# Designing a minibinder against a bacterial thioredoxin family protein

The target is a thioredoxin family protein from bacteria.

Target sequence: MPEEETGPVIKILGPGCPNCRRLEELVMEVLAELNLAVAVETVKDINEIAAHGVFGTPALIINKEIKVMGKVPGREALKEWLSGLHA

Starting binder: HKKRLLRILKRIAEKFFDFLFNQFDDEKISKAFRELKKEFFDAVENRSKDEIERIFRRIYRFLRDNGYEDIADNYRSFRDFFMLILDKLLD

Here is the predicted structure of the unmutated complex.
Amino acid sequence: MPEEETGPVIKILGPGCPNCRRLEELVMEVLAELNLAVAVETVKDINEIAAHGVFGTPALIINKEIKVMGKVPGREALKEWLSGLHA
Amino acid sequence: HKKRLLRILKRIAEKFFDFLFNQFDDEKISKAFRELKKEFFDAVENRSKDEIERIFRRIYRFLRDNGYEDIADNYRSFRDFFMLILDKLLD
Repeated sequence: MPEEETGPVIKILGPGCPNCRRLEELVMEVLAELNLAVAVETVKDINEIAAHGVFGTPALIINKEIKVMGKVPGREALKEWLSGLHA
Repeated sequence: HKKRLLRILKRIAEKFFDFLFNQFDDEKISKAFRELKKEFFDAVENRSKDEIERIFRRIYRFLRDNGYEDIADNYRSFRDFFMLILDKLLD
């Protein structure tokens, strides 16, 4: 399904806080470990973040599902979720 | 601009309180917390930063005292995000 052009598979919501940067770094590290080339979007605009229905940041969205809100996930949990994205 | 920020504050606060109510398993706790929620939204309408911060501390103590410590990260994340937006509204 070529819908990767209709929107990113991974979204990171956050206005640039330290935990937001930690999440972004962790996601990039795990993607590299898994050798995955998937689209990642970072959403920093407060209006857009709130429109996703979250009440805290950072938030991680994978395939339009909120996986975490208000914390950085454990590396193993993140690796499990991203492993399901093998094209 | 400021009307949009106020709507955002109310929207994320509604989501947070809905999350909390889904954690509560006692109607007495839920009933008491609805009054706290009402006080919180009144403070937001009045743009009273001091009262909002006071109510945040009451929310935290309530969660701690009733055994909901496991959602402390969610609480802190909401508080930090909310206060970031509130500061923009009050600026």

All structures and binding outcomes here are computed predictions, and none comes from an assay.

## Variant 1

The starting binder, our first baseline, has phenylalanine 78 changed to valine and phenylalanine 81 to histidine. Both helix 4 rings lie against target Phe55, and Phe81 also meets target Ile49, Gly56 and Thr57. Would the modelled complex be more or less stable?

Result: Far less stable, with no reliable placement of the binder. A smaller side chain and a more polar one probably cover this hydrophobic patch poorly.

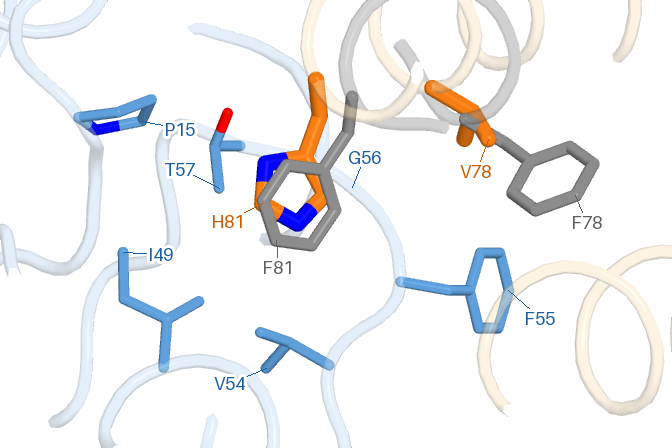
Binder Val78 and His81 near target Ile49, Phe55 and Thr57, with old side chains gray, new ones orange and target residues blue. Each close-up shows one of several predicted models, with close polar atoms joined by dashes; some don't hold up in repeat predictions, and the text doesn't count them.

## Variant 2

Isoleucine 12 and lysine 15, in helix 1, go to glutamate, and phenylalanine 78 to tyrosine. All currently touch target Phe55. Should these substitutions enter affinity maturation?

Result: No; they are predicted to undermine binding badly, and the binding geometry becomes uncertain. Burying charges and a hydroxyl around a nonpolar ring is likely costly.

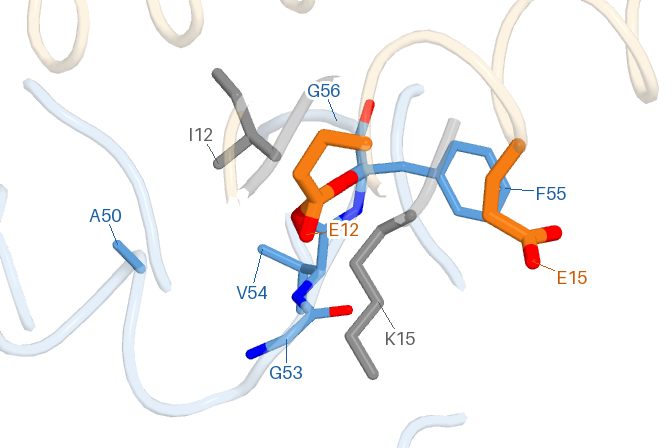
Glutamates at binder positions 12 and 15, near target Ala50 and Phe55.

## Variant 3

Aspartate 50 goes to arginine and asparagine 74 to aspartate. Binder Asp50, in helix 3, has no lasting target contact, while Asn74 touches target Phe55 and hydrogen-bonds to the target's Met69 backbone. Is predicted binding tighter or looser?

Result: Looser. Asp74 only grazes Phe55, and binder Leu84 leaves target Pro15. The hydrogen bond also disappears, perhaps because aspartate cannot donate one, though Arg50 may share the blame.

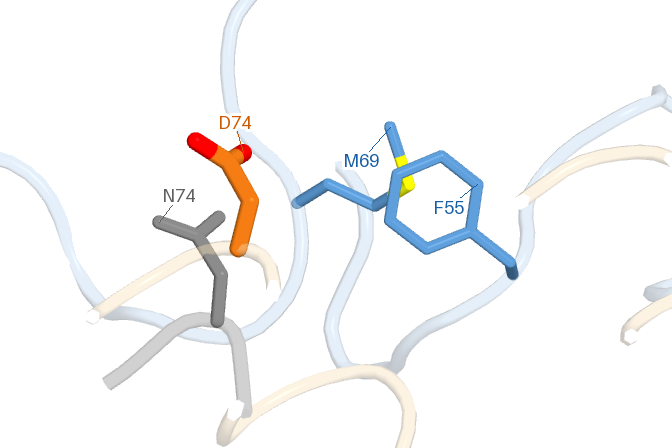
Binder asparagine 74 to aspartate, beside target Phe55 and Met69.

## Variant 4

Leucine 20 goes to isoleucine in helix 1, and glutamate 39 to glutamine in helix 2. Neither holds a target contact. What happens to the complex's predicted stability?

Result: It stays about equal, so the baseline stands. Both replacements are conservative and remain off the interface.

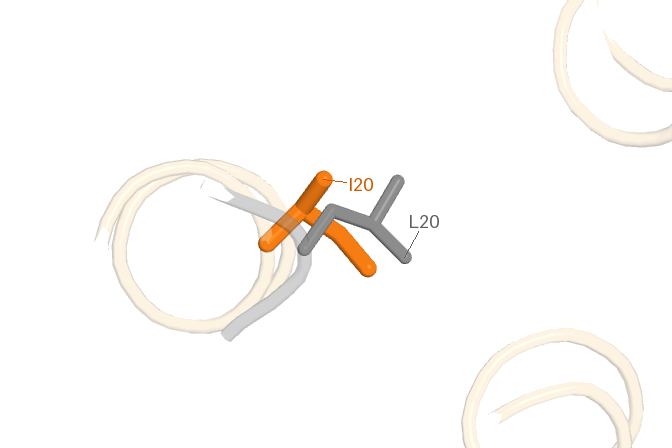
Binder leucine 20 to isoleucine, with no target residue close enough to draw.

## Variant 5

Arginine 11 goes to tryptophan, lysine 15 to methionine and phenylalanine 78 to tryptophan. Arg11 brushes target Ala50 and Ala51, and the others touch target Phe55. Do these belong in the maturation round?

Result: No; predicted binding suffers greatly, and no dependable complex emerges. The tryptophans may be too bulky, so added hydrophobicity is no guarantee of fit.

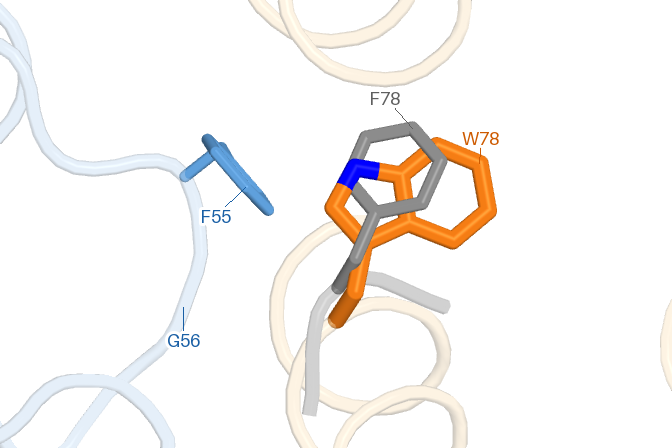
Binder phenylalanine 78 to tryptophan, by target Phe55 and Gly56.

## Variant 6

Lysine 15 goes to glutamine, phenylalanine 16 to methionine and serine 77 to asparagine. The first two contact target Phe55, while Ser77 hydrogen-bonds to the target's Thr57 backbone and touches its Gly70. Tighter or looser in the prediction?

Result: Much looser, without a trustworthy docking position. Losing the Phe16 ring could weaken packing, and asparagine could crowd the target's loops.

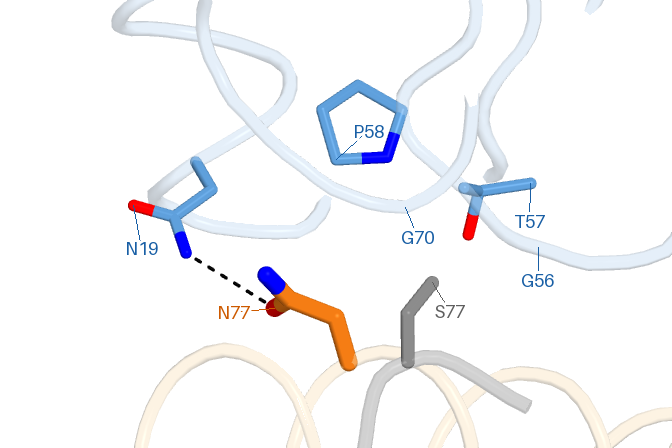
Binder serine 77 to asparagine, near target Gly56, Thr57 and Gly70.

## Variant 7

Isoleucine 12 goes to leucine and lysine 15 to tyrosine, both at positions touching target Phe55. Would the computed complex gain or lose stability?

Result: It loses stability. Tyr15 lies against target Gly53 and Phe55, but Leu12 trades Phe55 for target Ala50, and binder Arg4 loses target Asn47. The altered shapes may seat helix 1 less well.

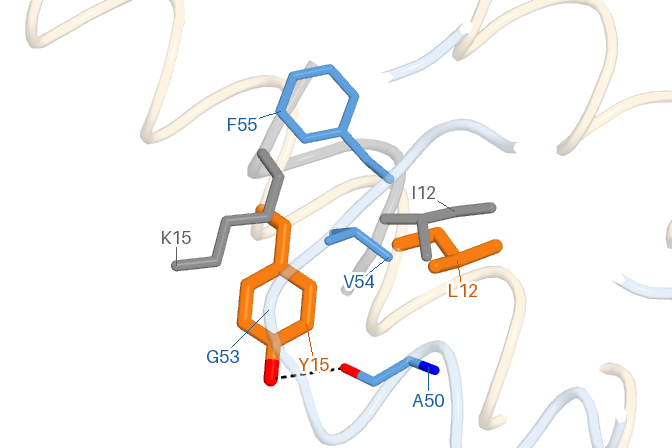
Binder Leu12 and Tyr15 facing target Ala50, Gly53 and Phe55.

## Variant 8

Serine 77 goes to asparagine, phenylalanine 81 to aspartate and leucine 84 to tryptophan. Ser77 contacts target Thr57 and Gly70, Phe81 covers target Ile49 and Phe55 through Thr57, and Leu84 meets target Pro15. Should maturation take these up?

Result: No; binding is expected to weaken severely, and the binder's position is unresolved. A charge on the patch Phe81 covered is a plausible cause, though not an isolated one.

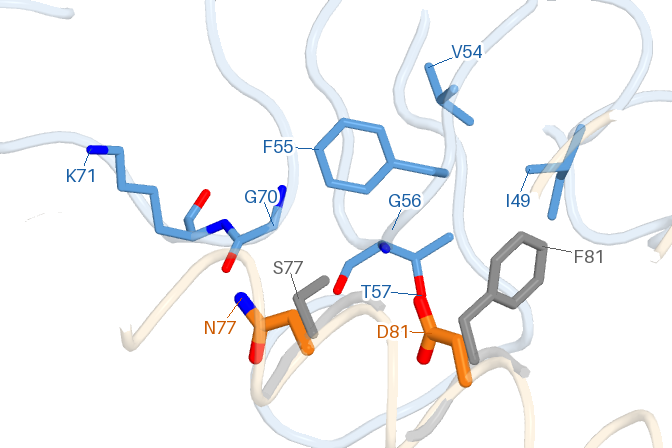
Binder Asp81 and Asn77, laid onto the earlier design's pose, near target Ile49, Phe55 and Thr57.

## Variant 9

Lysine 15 goes to asparagine and serine 77 to alanine. Lys15 rests on target Phe55, and Ser77 hydrogen-bonds to the target's Thr57 backbone. Does modelled binding tighten or loosen?

Result: It tightens, and this variant becomes the baseline. Asn15 hydrogen-bonds to the backbone of target Ala50 and Val54 and fits against Gly53 through Phe55, while Ala77 makes only glancing contact. Binder Arg11 gains target Ala50, and binder Asp73 forms a salt bridge with target Lys71, although binder Arg4, Leu84 and Lys88 lose contacts. The short amide's bonds may outweigh these losses, but neither substitution is tested alone.

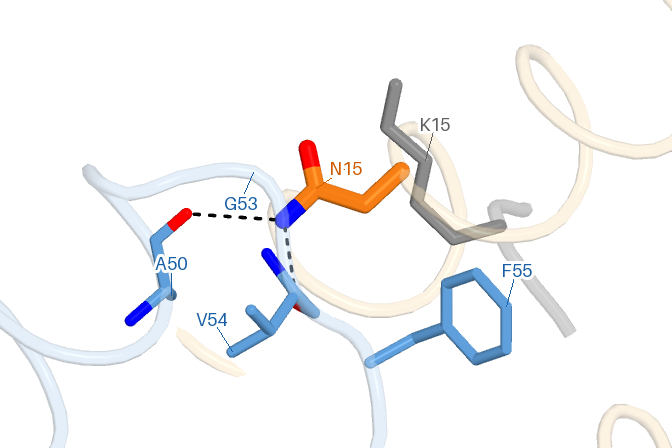
Binder lysine 15 to asparagine, beside target Ala50, Gly53, Val54 and Phe55.

## Variant 10

Phenylalanine 78 goes to threonine and phenylalanine 81 to leucine. Both rings contact target Phe55, with Phe81 extending to target Ile49, Gly56 and Thr57. Is the predicted complex more or less stable?

Result: Much less stable. Thr78 touches Phe55 and hydrogen-bonds to its backbone, but Leu81 keeps only Phe55, and the salt bridge to target Lys71 goes. The new bond apparently cannot repay the lost packing.

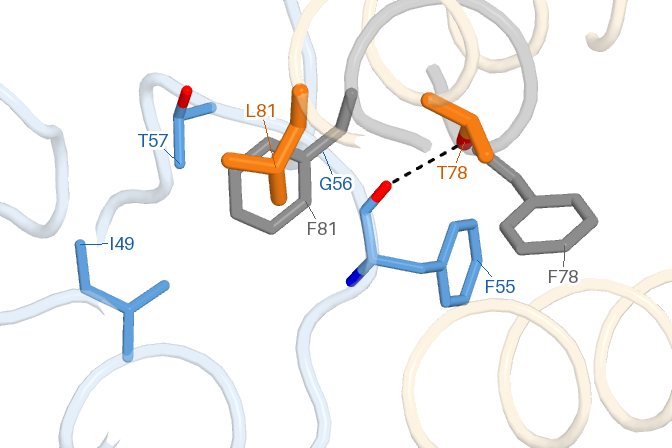
Binder Thr78 and Leu81 near target Ile49, Phe55, Gly56 and Thr57.

## Variant 11

Aspartate 73 and asparagine 74 go to isoleucine, and phenylalanine 78 to tyrosine. Asp73 pairs with target Lys71, and the others touch target Phe55. Are these worth taking into maturation?

Result: No; predicted binding falls sharply. Ile74 and Tyr78 still reach Phe55, but Ile73 has no lasting partner. The missing salt bridge or a poorly accommodated tyrosine hydroxyl could be responsible.

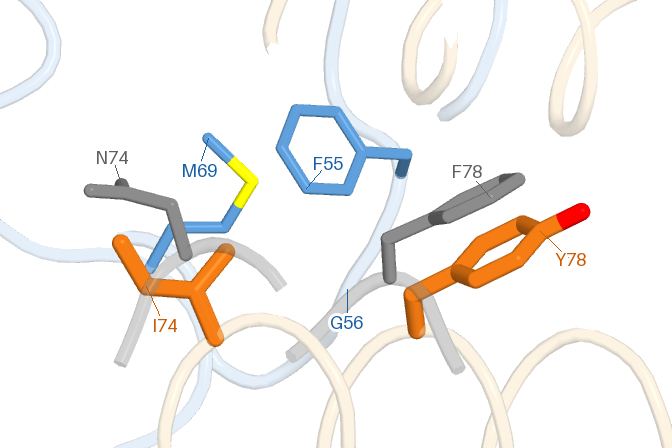
Binder Ile74 and Tyr78 beside target Phe55, Gly56 and Met69.

## Variant 12

Arginine 79 goes to alanine and phenylalanine 81 to leucine. Arg79 has no persistent target contact, whereas Phe81 spans target Ile49 and Phe55 through Thr57. Tighter or looser modelled binding?

Result: Looser. Leu81 retains Phe55 and Gly56 but misses Ile49 and Thr57. Reduced coverage may matter here, as may an indirect effect of Ala79.

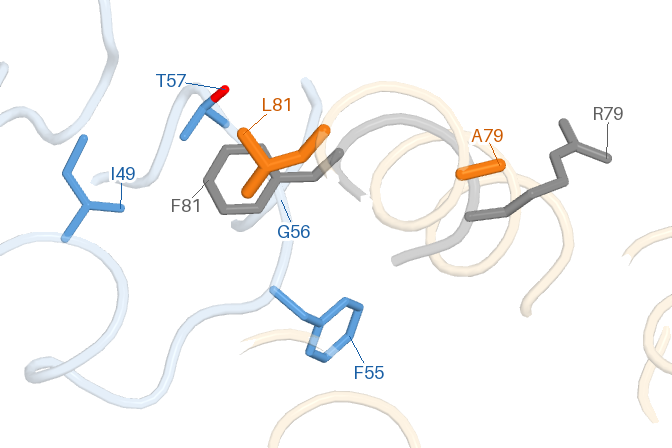
Binder Leu81 and Ala79, with target Ile49, Phe55, Gly56 and Thr57.

## Variant 13

Asparagine 15 goes to aspartate, and both alanine 77 and phenylalanine 81 to glutamine. Asn15 bonds to the target backbone at Ala50 and Val54, Ala77 skims the target's loops, and Phe81 covers the patch around target Phe55. How would predicted stability respond?

Result: It drops steeply, leaving no credible bound arrangement. Aspartate lacks the amide's hydrogen-bond donor, and the glutamines probably add crowding and unwelcome polarity.

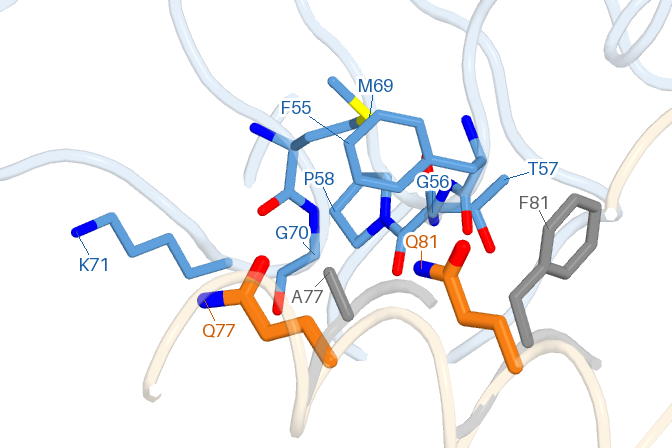
Binder Gln77 and Gln81, laid onto the earlier design's pose, near target Phe55, Thr57 and Gly70.

## Variant 14

Isoleucine 8 goes to alanine, asparagine 74 to aspartate and leucine 84 to methionine. Ile8 touches target Ile46 and Asn47, Asn74 touches target Phe55, and Leu84 now lacks a steady partner. Should maturation include these?

Result: Yes; they are predicted to boost binding and join the baseline. Ala8 keeps Ile46, the backbones of Ala8 and binder Arg4 hydrogen-bond to Asn47, and Met84 reaches target Pro15. Alanine may let helix 1 sit closer. Asp74 keeps Phe55, and perhaps costs less than in variant 3 because the bond to target Met69 is already gone.

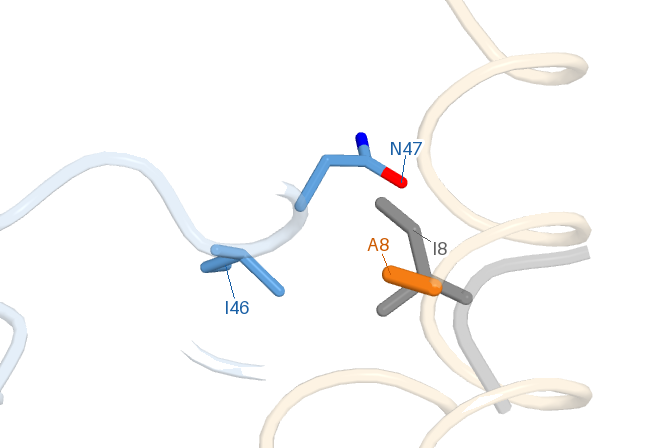
Binder isoleucine 8 to alanine, next to target Ile46 and Asn47.

## Variant 15

Aspartate 74 goes to arginine and phenylalanine 78 to methionine. Both currently lean on target Phe55. Is binding expected to be tighter or looser?

Result: Neither, really, and the baseline stays. Both replacements keep Phe55, and Arg74 adds target Met69. Flexible, nonpolar methionine seems able to stand in for the ring, at least alongside Arg74.

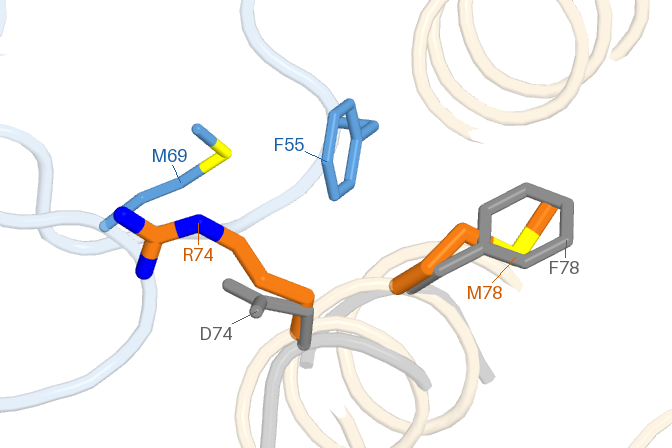
Binder Arg74 and Met78 by target Phe55 and Met69.

## Variant 16

Isoleucine 12 goes to phenylalanine, phenylalanine 16 to tryptophan and phenylalanine 81 to isoleucine. All contact target Phe55; Ile12 also meets target Ala50, and Phe81 target Ile49, Gly56 and Thr57. More or less stable in the model?

Result: Far less stable. Phe12 spreads onto target Ile46, Ile49 and Val54, and Trp16 keeps Phe55, but Ile81 hardly reaches the target. Extra bulk on helix 1 may prop helix 4 away.

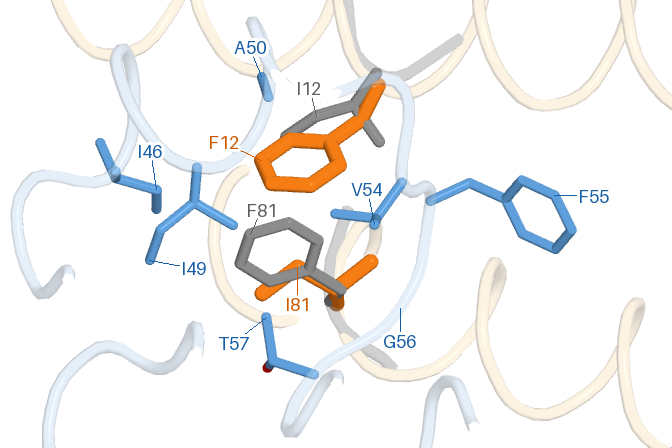
Binder Phe12 and Ile81 around target Ile46, Ile49, Ala50 and Phe55.

## Variant 17

Arginine 4 goes to glycine, arginine 76 to alanine and phenylalanine 81 to leucine. Arg4 forms a salt bridge with target Asp45 and a backbone hydrogen bond to target Asn47. Arg76 has no regular partner, and Phe81 covers its usual patch. Should these advance to maturation?

Result: Optional; predicted binding is essentially unaffected, and the baseline is kept. Gly4 loses the salt bridge but preserves the backbone bond. Leu81 holds target Phe55, Gly56 and Thr57, and keeping Thr57 may explain why it fares better than in variant 12.

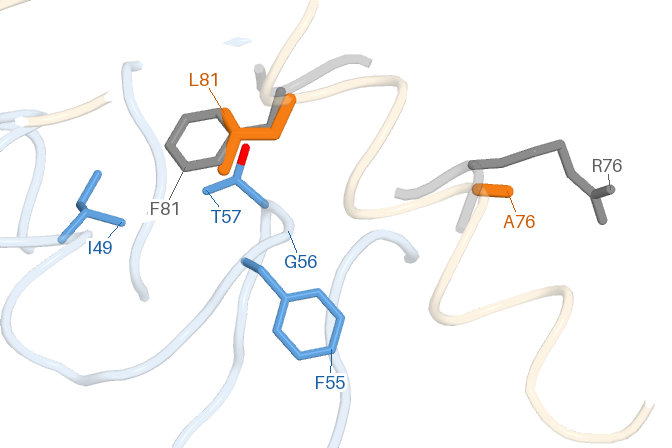
Binder Leu81 and Ala76, with target Ile49, Phe55, Gly56 and Thr57.

## Variant 18

Lysine 31 goes to arginine and valine 44 to leucine in helix 2, and tyrosine 75 to leucine in helix 4. None maintains contact with the target. Tighter or looser predicted binding?

Result: Tighter, making this the baseline. The new residues also stay off the interface, so contacts do not explain the gain. Better packing within the binder is one possibility.

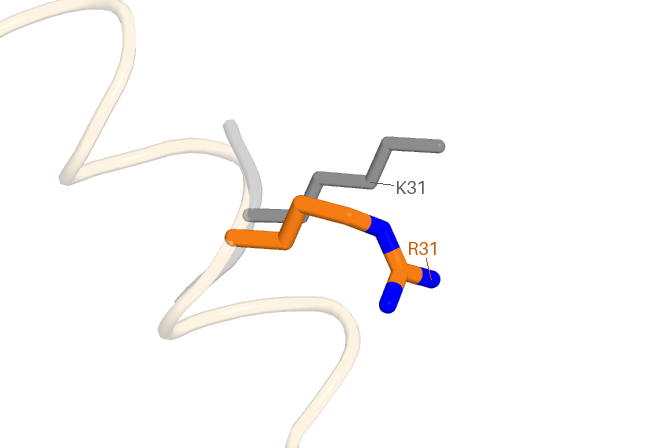
Binder lysine 31 to arginine, with no target residue within drawing range.

## Variant 19

Asparagine 22 goes to arginine in helix 1, serine 48 to aspartate in a loop, and isoleucine 85 to valine in helix 4. Only Ile85 steadily touches the target, at Ile46. Would the computed complex be more or less stable?

Result: About equally stable, so nothing is carried forward. Val85 still meets Ile46, although binder Ala8 no longer does. This edge seems to tolerate a smaller hydrophobic residue.

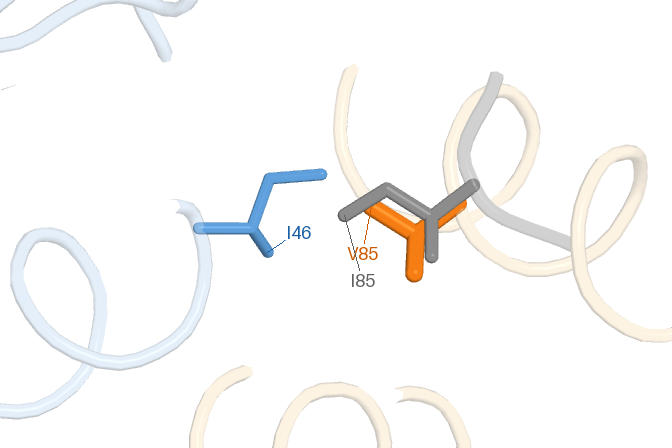
Binder isoleucine 85 to valine, against target Ile46.

## What the target favors

The best design is variant 18, which also carries the substitutions from variants 9 and 14. It is predicted to bind far better than the starting binder, with a confidently modelled interface.

Final binder: HKKRLLRALKRIAENFFDFLFNQFDDEKISRAFRELKKEFFDALENRSKDEIERIFRRIYRFLRDNGYEDIADDLRAFRDFFMMILDKLLD

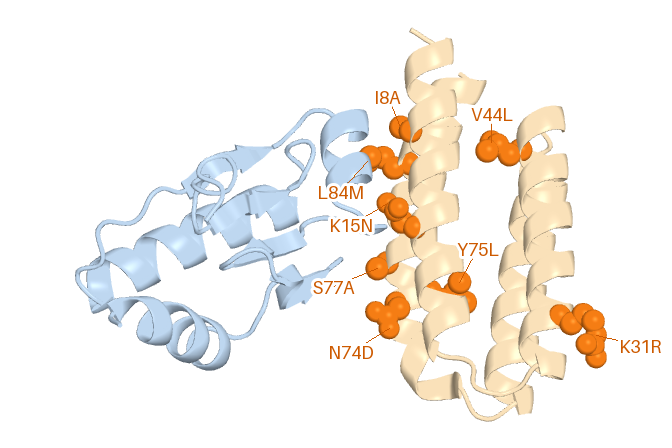
The final complex, with the target pale blue, the binder pale orange and side chains that differ from the start as orange spheres.

Above all, the predictions favor a close, nonpolar enclosure for target Phe55, formed by binder Ile12, Phe16, Phe19, Phe78 and Phe81. Phenylalanine gives the broadest coverage at 81, reaching target Ile49, Gly56 and Thr57. Leucine there, or methionine at 78, is tolerated in some company, and position 74 can take either charge.

Around this core, the predictions favor asparagine at binder position 15 to bond with the target backbone, small residues at 8 and 77, and hydrophobic ones at 84 and 85 for target Pro15 and Ile46. The salt bridge from binder Arg4 to target Asp45 appears dispensable.

They disfavor polar or charged side chains at 12, 78 and 81, larger rings around Phe55, and bulkier residues at 77. Because these substitutions all come in groups, each preference remains an inference.